Designing a nanobody against Streptomyces RelE

A protein surface that mixes greasy, polar and charged groups poses a problem of exchange: a binder must push water aside and repay every hydrogen bond it breaks in doing so. Here the surface belongs to Streptomyces RelE, the mRNA-degrading toxin of the RelBE toxin-antitoxin system, and the binder is a nanobody of 118 residues. The structures are computed, and each effect reflects how a prediction rates the interface, with nothing measured.

Target sequence: MSQVIWERAAKNALTRYTKDDPAGVDQVLDSVNLLPRDPRPSGALDCGGGKYRIHVGRYRVWYTIRQNKPVVIAIDLVGRVR

Starting nanobody: QVQLVESGGGLVQPGGSLRLSCAASGFTISEKFMTWVRQAPGKGPEWIAVISADGLILRTDSTKGRFTISRDNAKNTLYLQMTSLKPEDTALYYCAKLLSGSRSKYYRGPGTQVTVSS

Folding the sequences together gives this model.
């Protein structure tokens, strides 16, 4: 069972970005939902302490791998490059 | 052909409830980022809620949790449950699907009018 948990800050950011870039938010969601199957994709930056960052278009997604059986991915923050 | 048809609007008193429906054909709603948008007279469009393919729900703060988006995948239908309706909720409500290859364009239905008045 794959599992993605969205922390409050990350959901609030998605809510703000959806107002003017719903296509970009949709792309973020597509990429994040692949993480339980591949928690450390080749493009992920290892930030230490079980924390990682990936890039999706203009977006940067910080996440934590909390468990390995089952895999739990916690999305901590989403940011957008201008 | 992609088609979205909204229904369930009407005249309702303040404090009342309505459930709007958006029947989709020509695509599978559970595979798409779907949204409800409203447009009041003289105002620009305001997104209200979205549901992602994987079921993540995002809601605008302006409705203060009174509106809930959902879907029935077997009926290929999107819903908006509205409660504690207020006169400022009066608007044309429509559902929308993101157009392929577009960053900001949606295919939308004709909408259903909600009028909240005593």
């Amino acid at each position: 069972m794959s599992q993605v948990i969205w922390e409050r800050a990350a959901k609030n950011a998605l809510t703000r970005y959806t107002k003017d870039d719903p296509a970009g938010v949709d792309q973020v969601l597509d990429s994040v939902n692949l993480l339980p199957r591949d928690p450390r994709p080749s493009g992920a930056l290892d930030c230490g302490g079980g924390k990682y960052r990936i890039h999706v278009g203009r977006y940067r997604v910080w996440y934590t791998i909390r468990q390995n059986k089952p895999v739990v991915i916690a999305i901590d923050l989403v940011g957008r490059v201008r | 052909q992609v088609q979205l048809v909204e229904s369930g609007g009407g005249l309702v008193q303040p404090g009342g409830s309505l459930r709007l429906s958006c029947a989709a054909s020509g695509f599978t709603i559970s595979e798409k980022f779907m949204t409800w948008v409203r447009q009041a007279p003289g105002k620009g469009p305001e997104w209200i809620a979205v549901i992602s393919a994987d079921g993540l729900i995002l809601r605008t703060d302006s409705t203060k949790g009174r509106f809930t988006i959902s879907r029935d995948n077997a009926k290929n239908t999107l819903y908006l449950q509205m409660t504690s309706l207020k006169p400022e909720d009066t608007a044309l409500y429509y559902c929308a699907k993101l157009l392929s290859g577009s960053r900001s364009k949606y295919y939308r239905g004709p909408g259903t009018q909600v009028t909240v008045s005593s």

Numbering runs sequentially along each chain and follows no antibody scheme. Each trial mutates the best design so far, called the working design, and is compared with it.

1. What does R103K do in the binder's CDR3 loop? The starting nanobody has no reliable placement on RelE, so R103 has no known partners. Predicted affinity stays about level, and arginine remains. Exchanging one positive side chain for another leaves the placement uncertain.

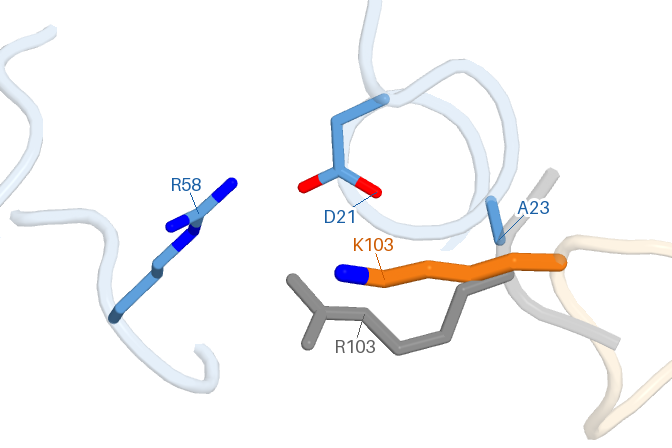
R103K is shown near target D21, A23 and R58, with the old side chain gray, the new one orange and target residues blue. Here and below, any dashes link polar atoms that lie close in one sampled model; a bond that most other predictions lack is treated as absent in the text.

2. Does S104G, which removes a CDR3 side chain with no assignable contacts, make a difference? The prediction is essentially a tie, so the working design stands. Glycine allows more backbone freedom, but the nanobody still finds no definite position.

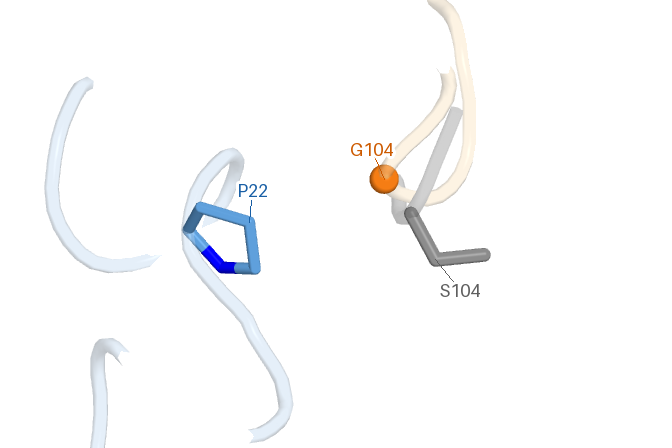
S104G is shown beside target P22.

3. What about L98Y, which puts an aromatic ring in place of a CDR3 leucine whose partners are also unknown? Predicted affinity hardly moves, and the mutation is dropped. The complex remains too uncertain to say what tyrosine touches.

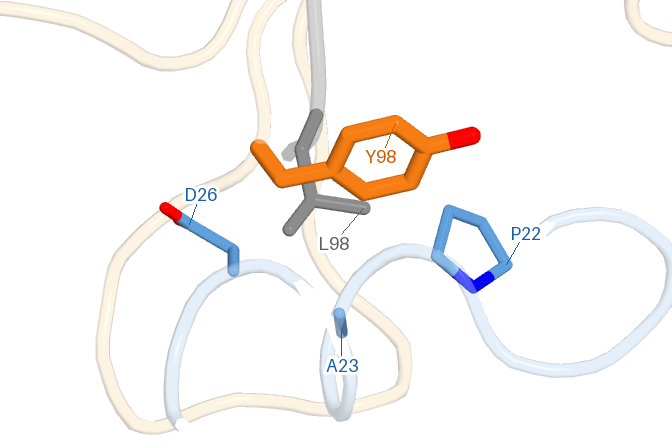
L98Y appears with target P22, A23 and D26.

4. How do I29F in CDR1 and D54Q in CDR2 fare together, given that neither old residue has an established contact? The pair comes out ahead in the prediction, and both join the working design. The nanobody now has a defined position, with its Q54 against target N33, while its F29 makes no consistent contact. Removing a negative charge near a helix bearing target D26 and D30 may help, but F29 could shape its own loop, and neither mutation can be credited alone.

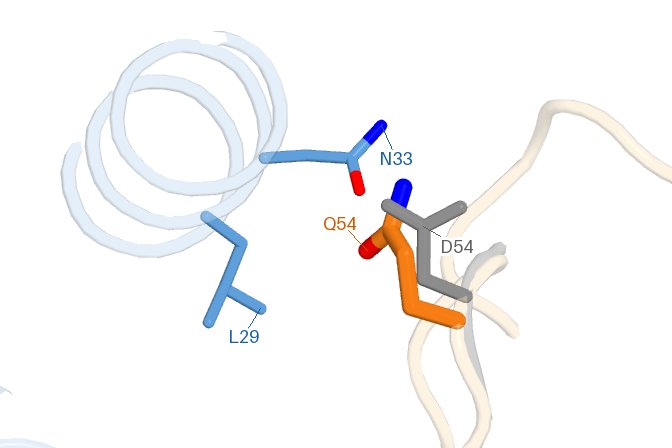
D54Q is shown with target L29 and N33.

5. Binder S104 now rests against target P22, so what happens with the much larger ring of S104F? Predicted affinity decreases, and serine stays. The placement becomes uncertain again, perhaps because the ring cannot fit between CDR3 and the target.

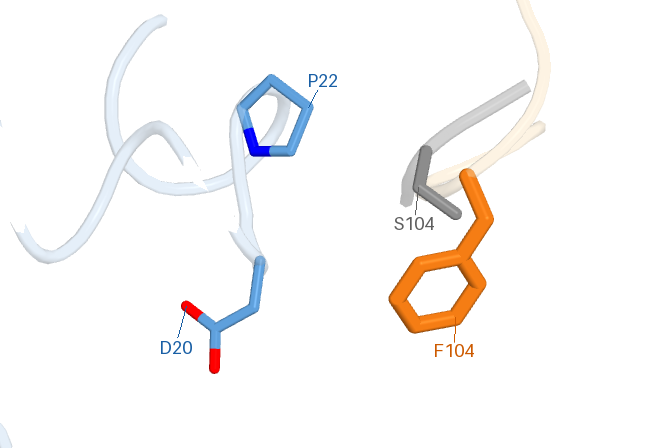
S104F appears beside target D20 and P22.

6. What follows from S52G in CDR2, where serine only grazes target L29? The variant falls far behind in the prediction and is discarded. It has no dependable position on RelE. So faint a contact does not explain this, though serine may support a loop shape that glycine loosens.

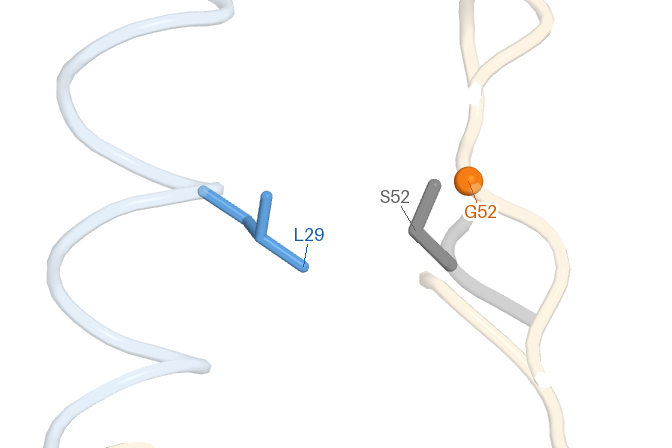
S52G is shown next to target L29.

7. Binder F33 in CDR1 lies against target P22, D26 and L29; how does the smaller, polar side chain of F33N compare? Predicted affinity increases, and the mutation is kept. Binder N33 hydrogen-bonds to target D26, D30 and N33 while still touching L29. An amide probably suits this patch because it satisfies polar groups that a phenyl ring can only cover. Neighbouring contacts shift too: binder S52 settles against target L29, and binder L98 gains target D26 while losing A23. Binder R103 loses its backbone-to-backbone hydrogen bond with target A23, and binder S104 leaves target P22.

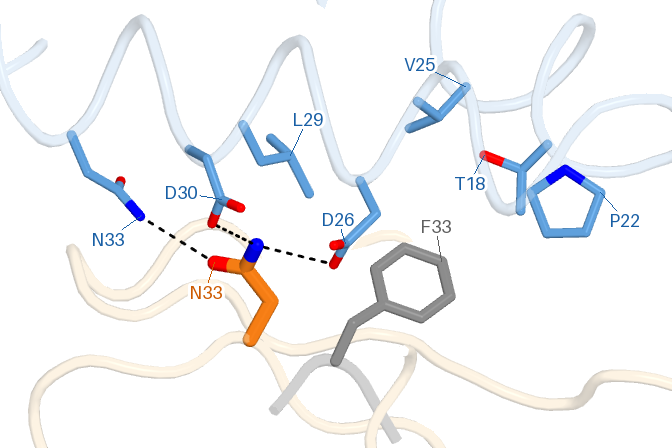
F33N is shown among target residues including P22, D26, L29, D30 and N33.

8. What does L56Y do in CDR2, where leucine nestles against target W6 and K11? Predicted affinity decreases sharply, so leucine is retained. Tyrosine touches target V4 and W6 and hydrogen-bonds to the V4 backbone, but the K11 contact is gone. The longer, rigid side chain seems to fit less well, at a cost the new bond does not repay.

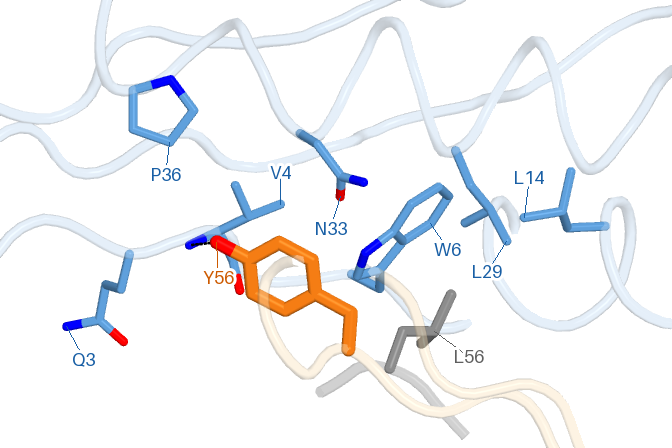
L56Y appears with target residues including V4, W6 and L14.

9. How does the design respond to N33L with L56W, replacing both the amide bonded to target D26, D30 and N33 and the leucine beside target W6 and K11? It comes out far behind in the prediction, and neither mutation is kept. No trustworthy arrangement of the complex remains. Lost hydrogen bonds and crowding by tryptophan are both plausible causes, which this trial cannot separate.

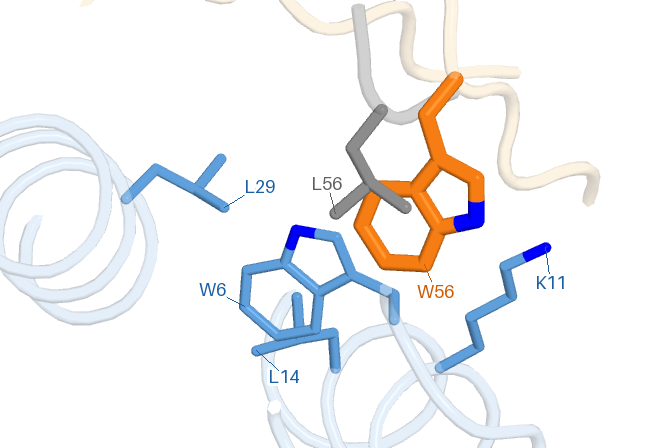
L56W is shown with target W6, K11, L14 and L29.

10. With binder L98 now lying against target P22 and D26, what does a repeat of L98Y bring? This time predicted affinity increases, and tyrosine enters the working design. It keeps both contacts and adds target A23, suggesting that the broad ring covers the start of this helix more fully. The same mutation is neutral in trial 3, probably because a side chain can contribute only once the binder holds it in place.

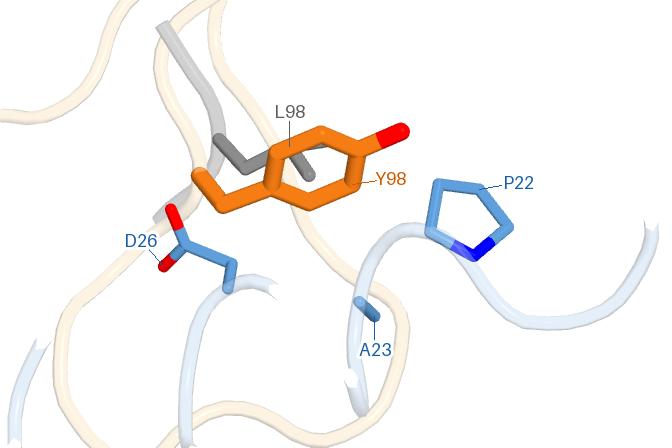
L98Y is drawn alongside target P22, A23 and D26.

11. Does S102G matter, when this CDR3 serine merely brushes target Q27? The variant comes out ahead in the prediction and is carried forward. Glycine makes light contact with target A23, G24 and Q27. These touches explain little, although losing the side chain may let the loop lie more comfortably along the helix.

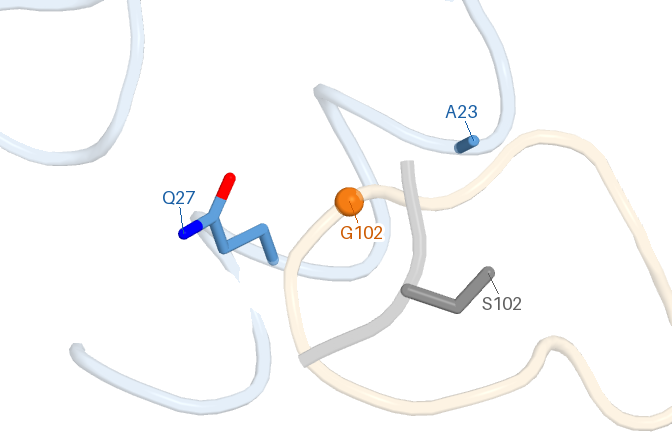
S102G is shown near target A23 and Q27, with the old binder laid onto the new pose.

12. Binder N33 now bonds to the backbone of target D26 as well as the target's D26, D30 and N33 side chains, so what does N33W do? Predicted affinity decreases steeply, and asparagine stays. The nanobody can no longer be placed reliably. A bulky indole with a single donor is unlikely to reproduce the amide's network.

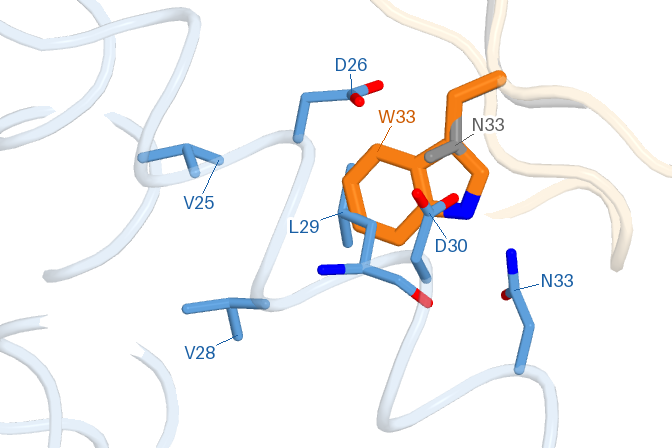
N33W is overlaid on the earlier design's pose, near target residues including D26, L29, D30 and N33.

13. What comes of pairing Q54W with G101T, where binder Q54 touches target N33 and bonds to its backbone, and G101 in CDR3 skims target Q27? Predicted affinity is about unchanged, and neither is adopted. Tryptophan keeps the glutamine's interactions and also reaches target S2, Q3, V4 and P36, while threonine still only skims Q27. A salt bridge also forms between binder D61 and target K19. The contacts do not explain why this larger footprint brings no gain.

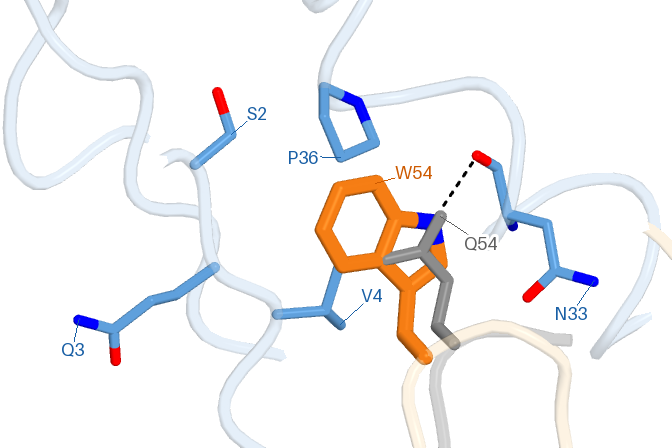
Q54W appears with target S2, Q3, V4, N33 and P36.

14. How do N33R and Q54T perform in place of the two binder amides, one bonded to target D26, D30 and N33, the other to the target N33 backbone? They land far behind in the prediction and are set aside. The complex loses its defined arrangement. Arginine may be too long despite its attraction to aspartates, or threonine too short to reach the backbone, but their effects are not isolated.

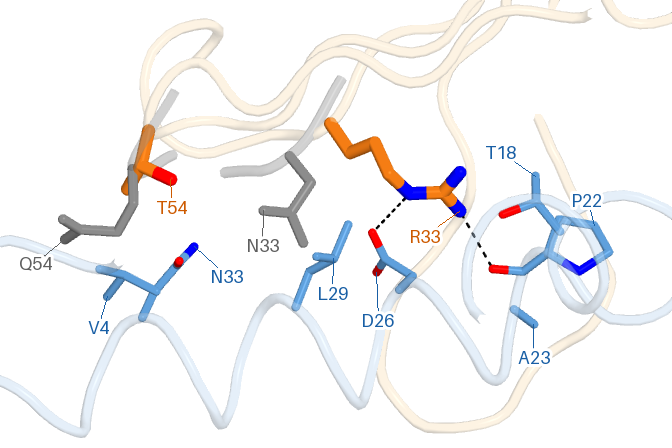
N33R and Q54T are shown with target residues including D26, L29 and N33.

15. Does moving a methyl branch with L58I affect CDR2, where leucine meets target K11 and L14? The two designs come out about even in the prediction, so leucine remains. Isoleucine touches target L14 and T18, and the framework residue W47 of the binder loses target T15. This looks like an exchange of comparable nonpolar contacts.

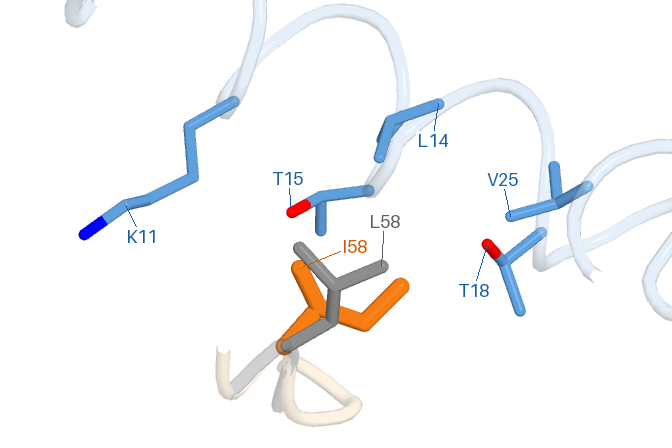
L58I is shown with target K11, L14, T15, T18 and V25.

16. What happens with N33V, which puts a nonpolar group of similar size in place of the amide bonded to target D26, D30 and N33? Predicted affinity decreases greatly, and the working design is unchanged. Valine still touches target D26 and L29, and binder Q54 gains a hydrogen bond to target N33, but all the asparagine's bonds vanish. Together with the other substitutions here, this suggests that the position needs well-placed hydrogen bonds and that compactness alone is insufficient.

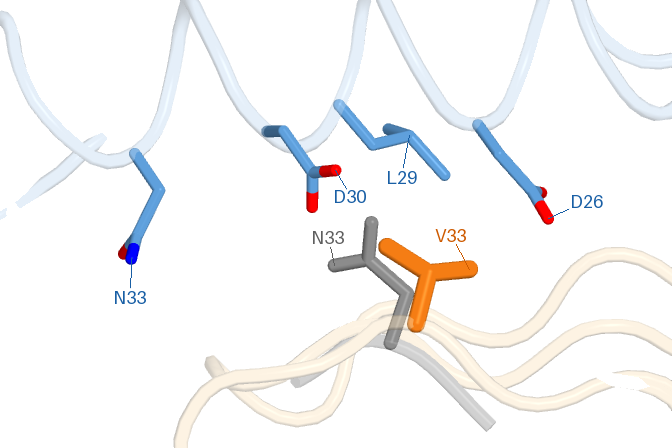
N33V appears with target D26, L29, D30 and N33.

17. What does A53T offer in CDR2, where alanine only just reaches target N33? It comes out behind in the prediction, and alanine is kept. Threonine hydrogen-bonds to target N33, but binder N33 loses its bond to the target D26 backbone, and binder S52 loses its contact with target L29. The branched side chain probably nudges its neighbours out of position.

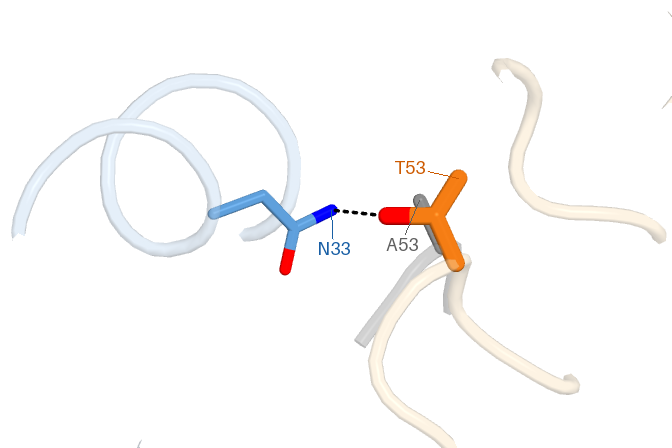
A53T is shown beside target N33.

The best design overall is the one reached in trial 11, carrying I29F, F33N, D54Q, L98Y and S102G. It comes out far ahead of the start in the prediction, with a confidently modelled interface.

Final nanobody: QVQLVESGGGLVQPGGSLRLSCAASGFTFSEKNMTWVRQAPGKGPEWIAVISAQGLILRTDSTKGRFTISRDNAKNTLYLQMTSLKPEDTALYYCAKYLSGGRSKYYRGPGTQVTVSS

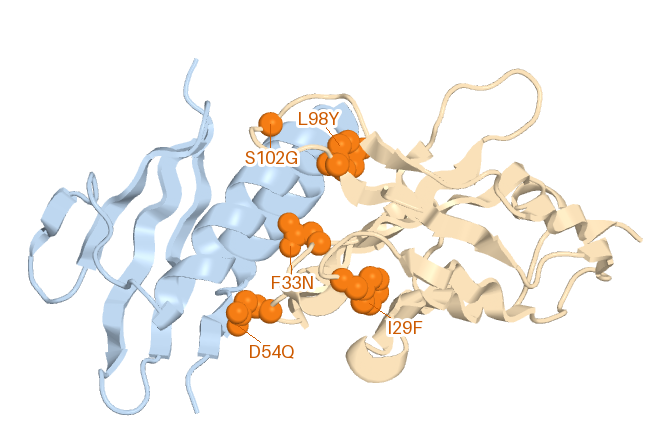
The whole final complex is shown with the target pale blue, the binder pale orange and the side chains that differ from the start as orange spheres.

Against RelE, the predictions favor a polar anchor with close-fitting contacts around it. The anchor is asparagine at binder position 33, which hydrogen-bonds to target D26, D30 and N33 and lies against L29. Nearby, binder Q54 bonds to the target N33 backbone, as tryptophan also can, and the small binder residues S52 and A53 are preferred over the replacements tried.

Around that anchor, the models favor aliphatic side chains in CDR2: leucine at 56 against target W6 and K11, and leucine or isoleucine at 58 against target L14. Binder W47 covers target T15 and T18. In CDR3 they favor tyrosine at 98, spread over target P22, A23 and D26, and glycine at 102.

The predictions argue against nonpolar or bulky residues at binder position 33, aromatic rings at 56, glycine at 52, threonine at 53 and phenylalanine at 104. On this surface, an added contact or hydrogen bond is not expected to improve affinity if it disturbs the fit already there.